Antibody substitutions against the RNA polymerase omega subunit

An arginine projects from a helix of the target toward a cluster of antibody aspartates, with a hydrophobic patch close by. The target is subunit omega of DNA-directed RNA polymerase from Planctomycetota, possibly one domain of it, and the binder is an antibody Fv. All structures and binding effects here are computed, and none is measured.

Target: MNYKSLDTLINQVGGPLRLTTLIISRARQLTKKAEPYIETEIDDPVEIAFAELMQNKIMLNDEEKK

Starting antibody: VH: QVQLVQSGAEVKKPGASVKVSCKASGYNISRSFLSWVRQAPGQGLEWMGWIYSRFGLLSYNQKLQGRVTMTTDTSTSTAYMELRSLRSDDTAVYYCARHGDGDLDSLAYWGQGTLVTVSS VL: DIVMTQSPDSLAVSLGERATINCKSSQSLHDDDNDDDDLTWYQQKPGQPPKLLIYWADDRASGVPDRFSGSGSGTDFTLTISSLQAEDVAVYYCQSFHDLSLTFGQGTKLEIK

This is the structural model for those sequences.
């Protein structure tokens, strides 16, 4: 497994709050039996979400903040 | 089976800090969300924050004004909550609680609680 | 900030009768992505930590008796105990998940009438 640094992922998504929101939202979908966007042996929903982000399979909805 | 065993009761003076420990067994502490929740005597529950330490994910209750720090030590399977600049209204039972698998909505497993008394 | 308000603050119900506890959030708890509501119910008996009863508004946790049920959506939620048992005397809390934060209601004390 190829780890990007946490700082790299934070910059990619546009901030630590945005990263946390994205990962948590996706992990919840996976817990509710959504199919992973990647082929994986990983069973931890949060780890799957990070792997999906590292492979550019997920992104935040870019609606403006209030 | 999941168990959370907390450190013993503490008595502190205003202005001091307290660090409560929560030893986890029956699961990998770094691969689950863990919250800290407190309850003042005769009062309701107040969420303090959660941590998912494997990936450095955190959320704190902003009403605690940055006085709370949560950490884990994976080698001892122990989580810690430190509350600084204690006031008398910080007197409470402090709980650690593990979230359900992949679920941030609910607190499925609770420690026995740690009474922290802040008195002058 | 989200505010969680329970009603009533306390109630007394006869054994075998139905108890109803309401919870209202100041903002919708509906999660469009998962088509669920981020509302949880807990039971707390004196001297004990809280115990998880209901998650996602209407899903019973493992080991929770059938007489406990949750309902509602959006901002208005209900915990129902269909036939009150003596061991159900407790304080009940609702709890929201919103903006990565958890917020508890003030609690409802349930007693035997």
């Amino acid at each position: 497994m190829n780890y990007k640094s946490l700082d790299t992922l934070i910059n990619q998504v546009g901030g630590p709050l945005r990263l946390t929101t994205l990962i948590i939202s996706r992990a919840r979908q996976l817990t509710k039996k959504a199919e992973p966007y990647i082929e994986t042996e990983i069973d931890d929903p949060v780890e799957i979400a990070f792997a999906e982000l590292m492979q550019n399979k997920i992104m935040l909805n870019d609606e403006e903040k209030k | 089976q999941v168990q959370l065993v907390q450190s013993g009761a503490e008595v502190k003076k205003p202005g001091a800090s307290v660090k409560v420990s929560c030893k986890a067994s029956g699961y990998n502490i770094s691969r689950s969300f863990l919250s800290w929740v407190r309850q003042a005597p005769g009062q309701g529950l107040e969420w303090m924050g959660w941590i998912y330490s494997r990936f450095g994910l955190l959320s704190y209750n902003q009403k605690l004004q940055g006085r709370v720090t949560m950490t884990t030590d994976t080698s001892t399977s122990t989580a810690y909550m430190e509350l600084r600049s204690l006031r008398s209204d910080d007197t409470a039972v402090y709980y650690c609680a593990r979230h359900g698998d992949g679920d941030l909505d609910s607190l499925a497993y609770w420690g026995q609680g740690t009474l922290v008394t802040v008195s002058s | 900030d989200i505010v969680m308000t329970q009603s009533p603050d306390s109630l007394a119900v006869s054994l075998g009768e139905r108890a109803t506890i309401n919870c209202k959030s100041s903002q919708s708890l509906h999660d469009d992505d998962n088509d669920d509501d981020d509302l949880t119910w807990y039971q707390q008996k004196p001297g004990q930590p809280p115990k998880l009863l209901i998650y996602w508004a209407d899903d019973r946790a493992s080991g929770v008796p059938d007489r406990f049920s949750g309902s509602g959506s959006g901002t208005d939620f209900t915990l129902t105990i269909s036939s009150l048992q003596a061991e159900d005397v407790a304080v009940y809390y609702c709890q929201s998940f919103h903006d990565l934060s958890l917020t508890f209601g003030q609690g409802t004390k349930l007693e035997i009438k």

Numbering runs sequentially along each chain. Antibody residues are marked heavy or light, and all others belong to the target. Each variant is built on and compared with the template, the best design so far.

Q: What does heavy F55E, in CDR-H2, do?

A: Predicted binding is weaker, and the template stays. Heavy Phe55 lies against Val46, Glu47 and Phe50, whereas the glutamate variant cannot be placed with confidence. Removing the ring and bringing a negative charge near Glu47 plausibly explains the loss.

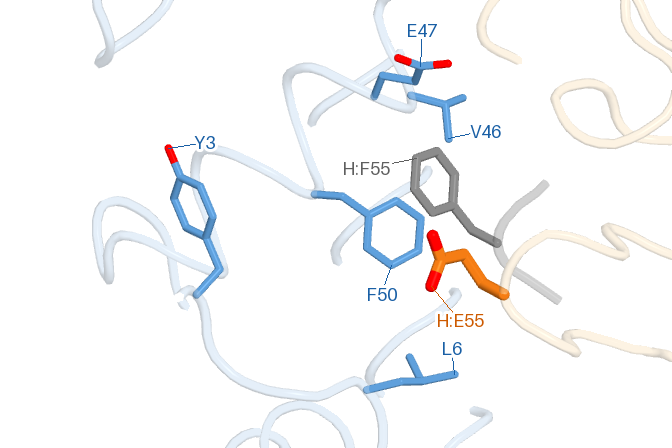
Heavy F55E, with the old side chain gray, the new one orange, and target residues including Val46, Glu47 and Phe50 blue. Dashes in these pictures mark polar contacts in a single prediction; only those that persist from model to model count as bonds in the text.

Q: What about heavy F55R at the same position?

A: Predicted binding is stronger, and this becomes the template. The arginine gives up the Val46 contact but still rests against Phe50 and adds a salt bridge to Glu47. Heavy Tyr52 also moves its hydrogen bond from Asp44 to Glu47. A long side chain with a positive tip appears to suit a ring and an acid lying side by side.

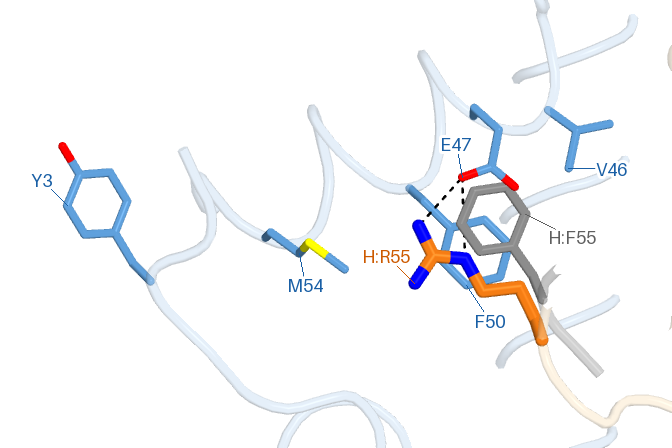
Heavy F55R with target Val46, Glu47 and Phe50.

Q: How does heavy F33L, in CDR-H1, fare?

A: It strengthens predicted binding and is carried forward. Both side chains touch Ile24, but with leucine the antibody sits differently. Heavy Trp50 gains contact with Ile24, heavy Leu57 reaches Ile23, and heavy Tyr52 regains its bond to Asp44. Heavy Leu104 leaves Ile24, while light Asp31 and light Asn34 leave Arg28. The smaller side chain may let its neighbours settle better against the helix.

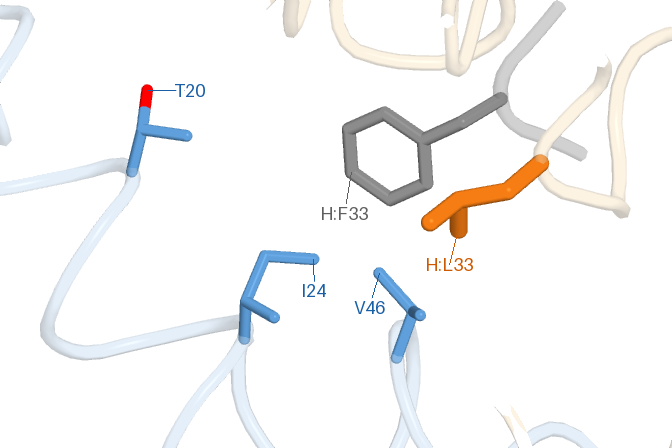
Heavy F33L with target Thr20, Ile24 and Val46.

Q: What follows from light D36E, in CDR-L1?

A: Predicted binding is about the same, so the template stands. Aspartate and glutamate both only graze Lys32, and the longer reach yields no salt bridge.

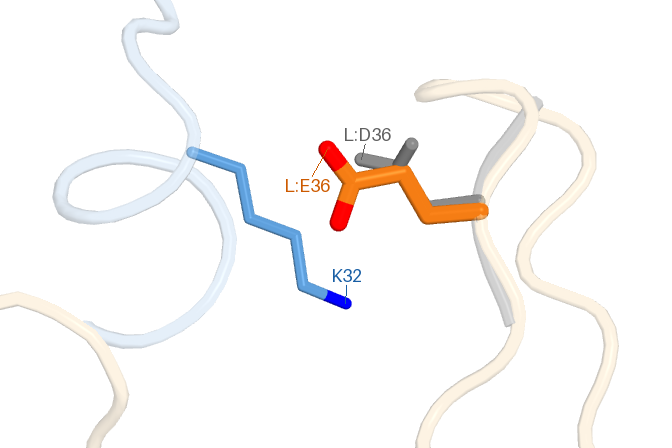
Light D36E with target Lys32.

Q: What happens with heavy R31S in CDR-H1 together with light D36V?

A: The pair gives stronger predicted binding, and both enter the template. Heavy Ser31 brushes Asp44 as faintly as the arginine does. Light Val36 rests against Lys32, which the aspartate only grazes, while heavy Leu57 loses Ile23. Valine may suit the hydrocarbon stem of the lysine, but neither substitution is tested alone, so the credit cannot be assigned.

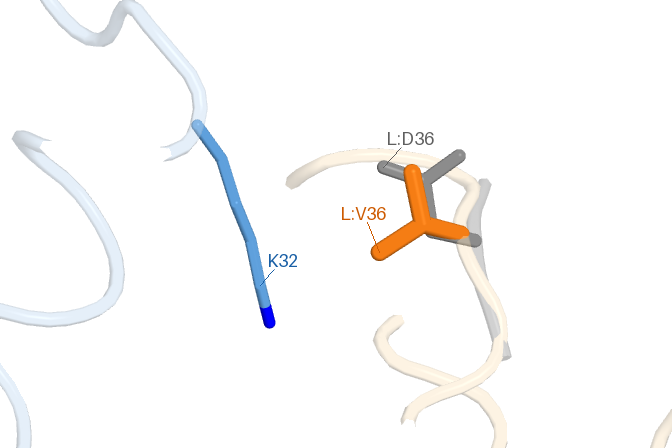
Light D36V with target Lys32.

Q: How do heavy R55M and heavy L57S, both in CDR-H2, perform together?

A: Predicted binding is far weaker, and both are discarded. Heavy Met55 spreads over Leu19, Thr20, Ile23, Ile24 and Phe50 but lacks the salt bridge to Glu47. Heavy Ser57 hydrogen-bonds to Thr20 but loses the leucine's contact with Phe50. Heavy Tyr52 also loses its bonds to Asp44 and Glu47, and heavy Trp50 leaves Ile24. The added nonpolar contact seems a poor exchange for this network, though either substitution could be responsible.

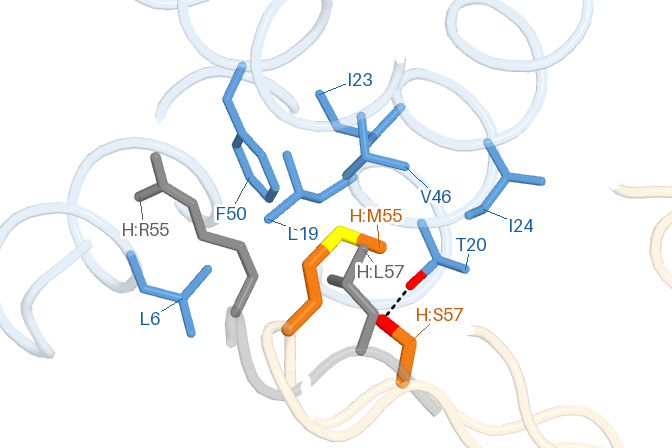
Heavy R55M and L57S with target residues including Thr20, Ile23, Ile24 and Phe50.

Q: What is the effect of heavy D105Y, in CDR-H3?

A: The template is kept, as predicted binding is weaker. The aspartate's salt bridge to Arg28 gives way to a ring lying against Ile24 and Arg28. Light Asp31 switches from Lys32 to Arg28, and the bridges from light Asp38 to Lys32 and heavy Arg54 to Glu47 disappear. Charge pairing appears to be worth more here than aromatic bulk.

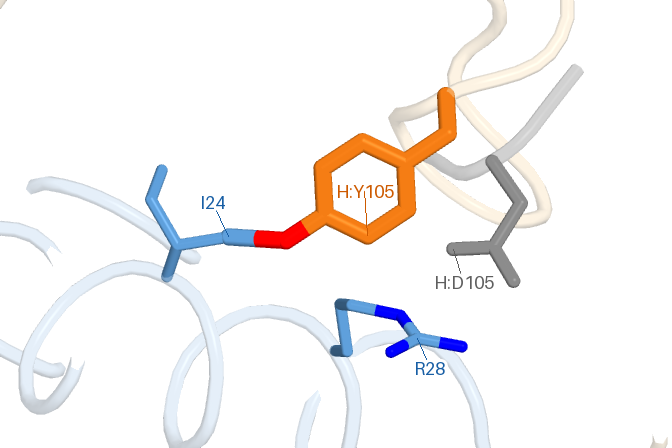
Heavy D105Y with target Ile24 and Arg28.

Q: What comes of light N34F, in CDR-L1?

A: Predicted binding hardly moves, and the template stays. The asparagine touches Lys32, while the phenylalanine also covers Gln29 and Ala34. This largely polar surface may offer little reward for burial under a ring.

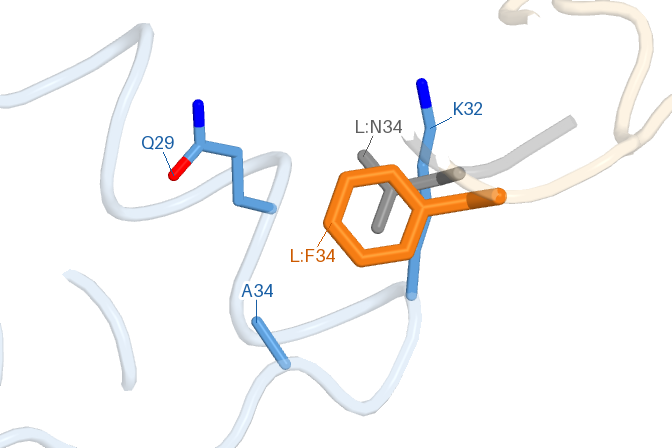
Light N34F with target Gln29, Lys32 and Ala34.

Q: How does heavy L34M, in CDR-H1, compare?

A: It leaves predicted binding essentially level and is not adopted. Neither hydrophobic side chain holds contact with the target. Heavy Leu57 picks up Ile23, without evident benefit.

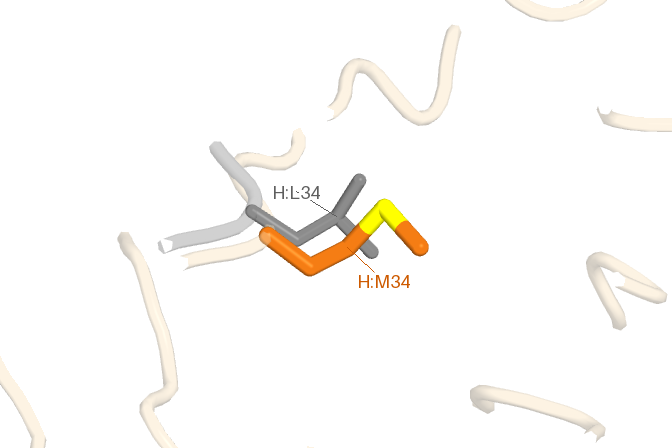
Heavy L34M, with no target residue near enough to draw.

Q: What does heavy D103S, in CDR-H3, do?

A: There is no appreciable change in predicted binding, so the aspartate stays. Neither residue engages the target consistently, which suggests this charge is dispensable. Neighbouring heavy Leu104 loses Thr31 at no clear cost.

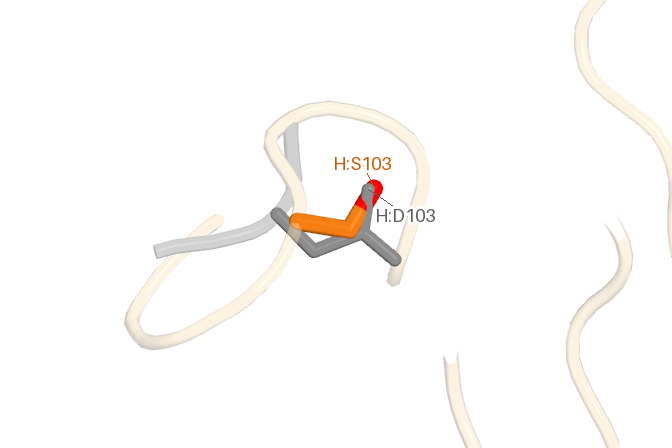
Heavy D103S, with no target residue in drawing range.

Q: What about heavy G102K in CDR-H3 with light D35N in CDR-L1?

A: Predicted binding is similar, and neither is kept. Heavy Lys102 skims Thr31 just as the glycine does, and light position 35 has no lasting contact as either acid or amide. Neither altered charge involves a partner on the target.

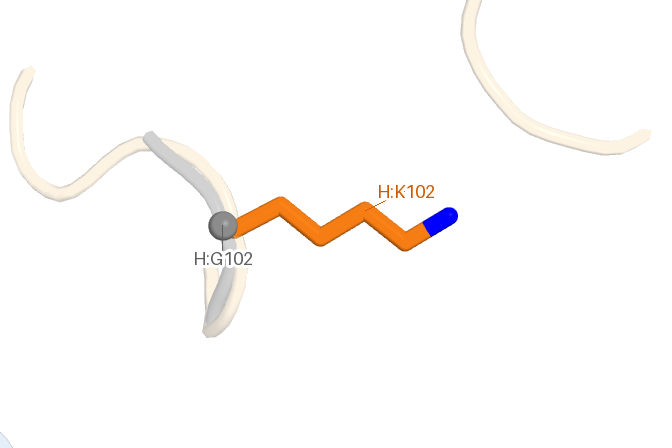
Heavy G102K, with no target residue close enough to show.

Q: How does heavy I29V, in CDR-H1, fare?

A: The template stands, with predicted binding about equal. Valine is one carbon smaller than isoleucine, and neither makes a persistent contact with the target.

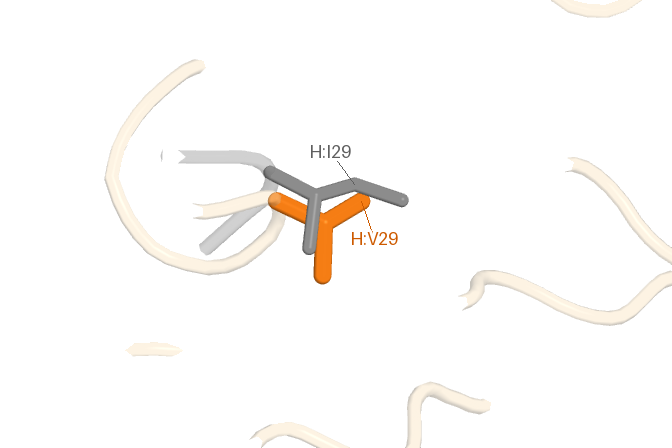
Heavy I29V, with no target residue near enough to draw.

Q: What follows from light D59T, in CDR-L2?

A: Predicted binding holds roughly steady, and the substitution is left out. Neither residue has a regular partner on the target. Elsewhere, light Asn34 gains a hydrogen bond to the backbone of Lys33, with no apparent payoff.

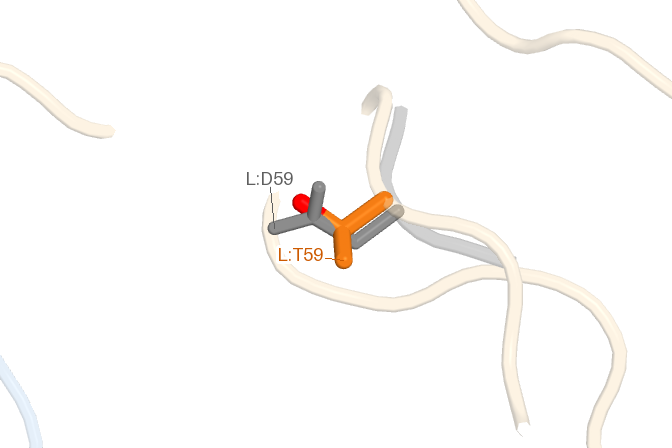
Light D59T, with no target residue in drawing range.

Q: What does heavy G102K do on its own?

A: It makes little difference to predicted binding and is not retained. The glycine's faint touch on Thr31 becomes a backbone hydrogen bond, but the lysine's charge forms no salt bridge.

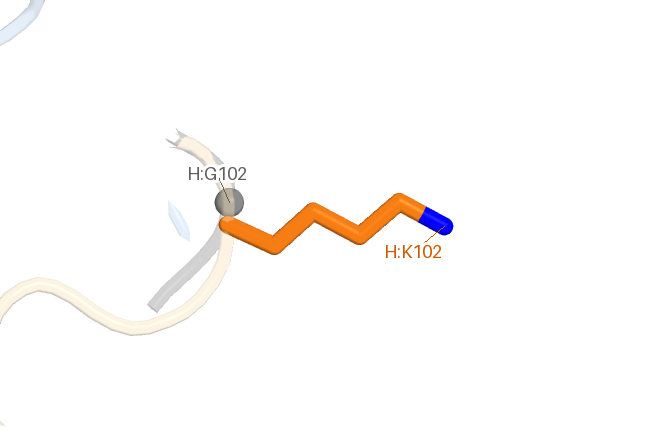
Heavy G102K alone, with no target residue close enough to show.

Q: What happens with heavy Y52N in CDR-H2 and heavy D101S in CDR-H3?

A: Together they weaken predicted binding, so the template remains. Heavy Tyr52 hydrogen-bonds to Asp44 and Glu47 and leans on Val46, while the shorter asparagine only brushes Val46. Heavy position 101 stays marginal, grazing Thr31 as aspartate and also Pro45 as serine. A new backbone hydrogen bond from heavy Ser32 to Asp44 does not make up the difference. Losing the tyrosine is the likelier cause, but the pair does not isolate it.

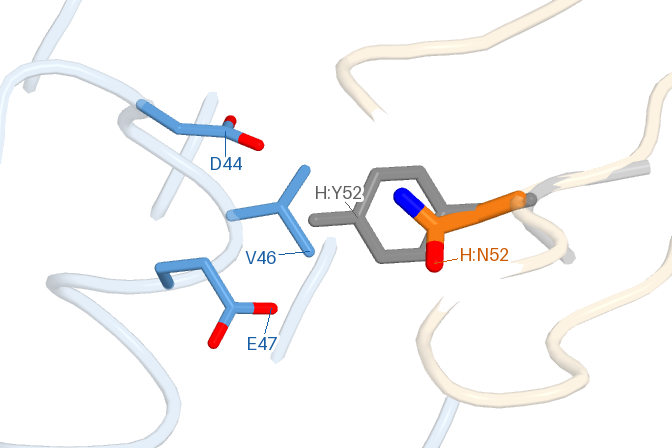
Heavy Y52N with target Asp44, Val46 and Glu47.

Q: What is the effect of heavy G102Y, in CDR-H3?

A: Predicted binding is much the same, and the glycine stays. The tyrosine lacks even the glycine's slight contact with Thr31, and heavy Leu104 trades Thr31 for Ile24. As with lysine, the added side chain seems to find nothing to hold.

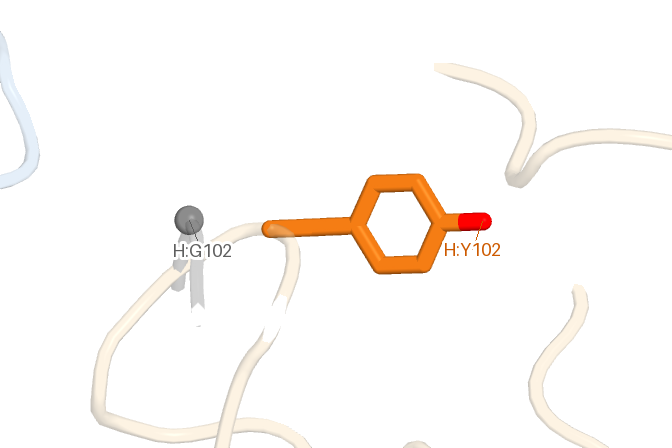
Heavy G102Y, with no target residue near enough to draw.

The best design overall carries heavy R31S, F33L and F55R with light D36V. Its predicted binding is far stronger than that of the starting antibody, and its interface is modelled with confidence.

Final antibody: VH: QVQLVQSGAEVKKPGASVKVSCKASGYNISSSLLSWVRQAPGQGLEWMGWIYSRRGLLSYNQKLQGRVTMTTDTSTSTAYMELRSLRSDDTAVYYCARHGDGDLDSLAYWGQGTLVTVSS VL: DIVMTQSPDSLAVSLGERATINCKSSQSLHDDDNDVDDLTWYQQKPGQPPKLLIYWADDRASGVPDRFSGSGSGTDFTLTISSLQAEDVAVYYCQSFHDLSLTFGQGTKLEIK

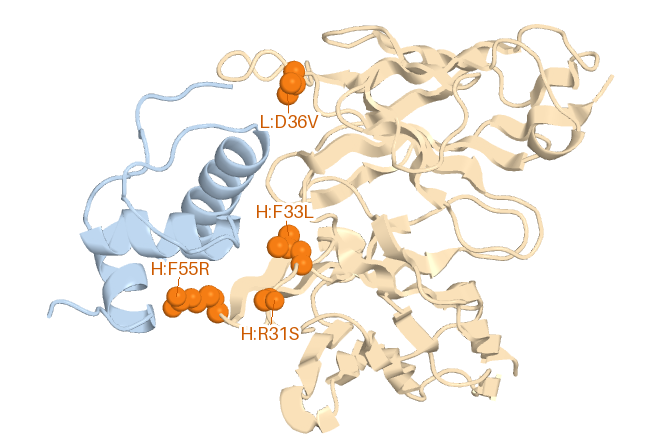
The final complex, with the target pale blue, the antibody pale orange, and side chains that differ from the start as orange spheres.

The predictions favor a hydrophobic centre with matched charges on either side. Around Thr20 and Ile24 sit heavy Leu33, heavy Trp50, light Phe97 and light Leu100, with leucine preferred to phenylalanine at heavy 33. On the acidic side, Glu47 pairs with heavy Arg54 and Arg55, heavy Tyr52 bonds to both Asp44 and Glu47, and heavy Arg55 and Leu57 cover Phe50. On the basic side, Arg28 takes carboxylates from heavy Asp105 and light Asp38. Lys32 pairs with light Asp31 and Asp38 and has light Val36 and Trp56 alongside.

The predictions argue against an acid at heavy 55, tyrosine in place of heavy Asp105, and combinations that strip away the salt bridge or hydrogen bonds at Asp44 and Glu47. Extra bulk at light 34 or heavy 102 brings no predicted gain. What this target appears to want is a nonpolar cover for Ile24, positive side chains and hydrogen-bond donors at Glu47, and negative side chains at Arg28.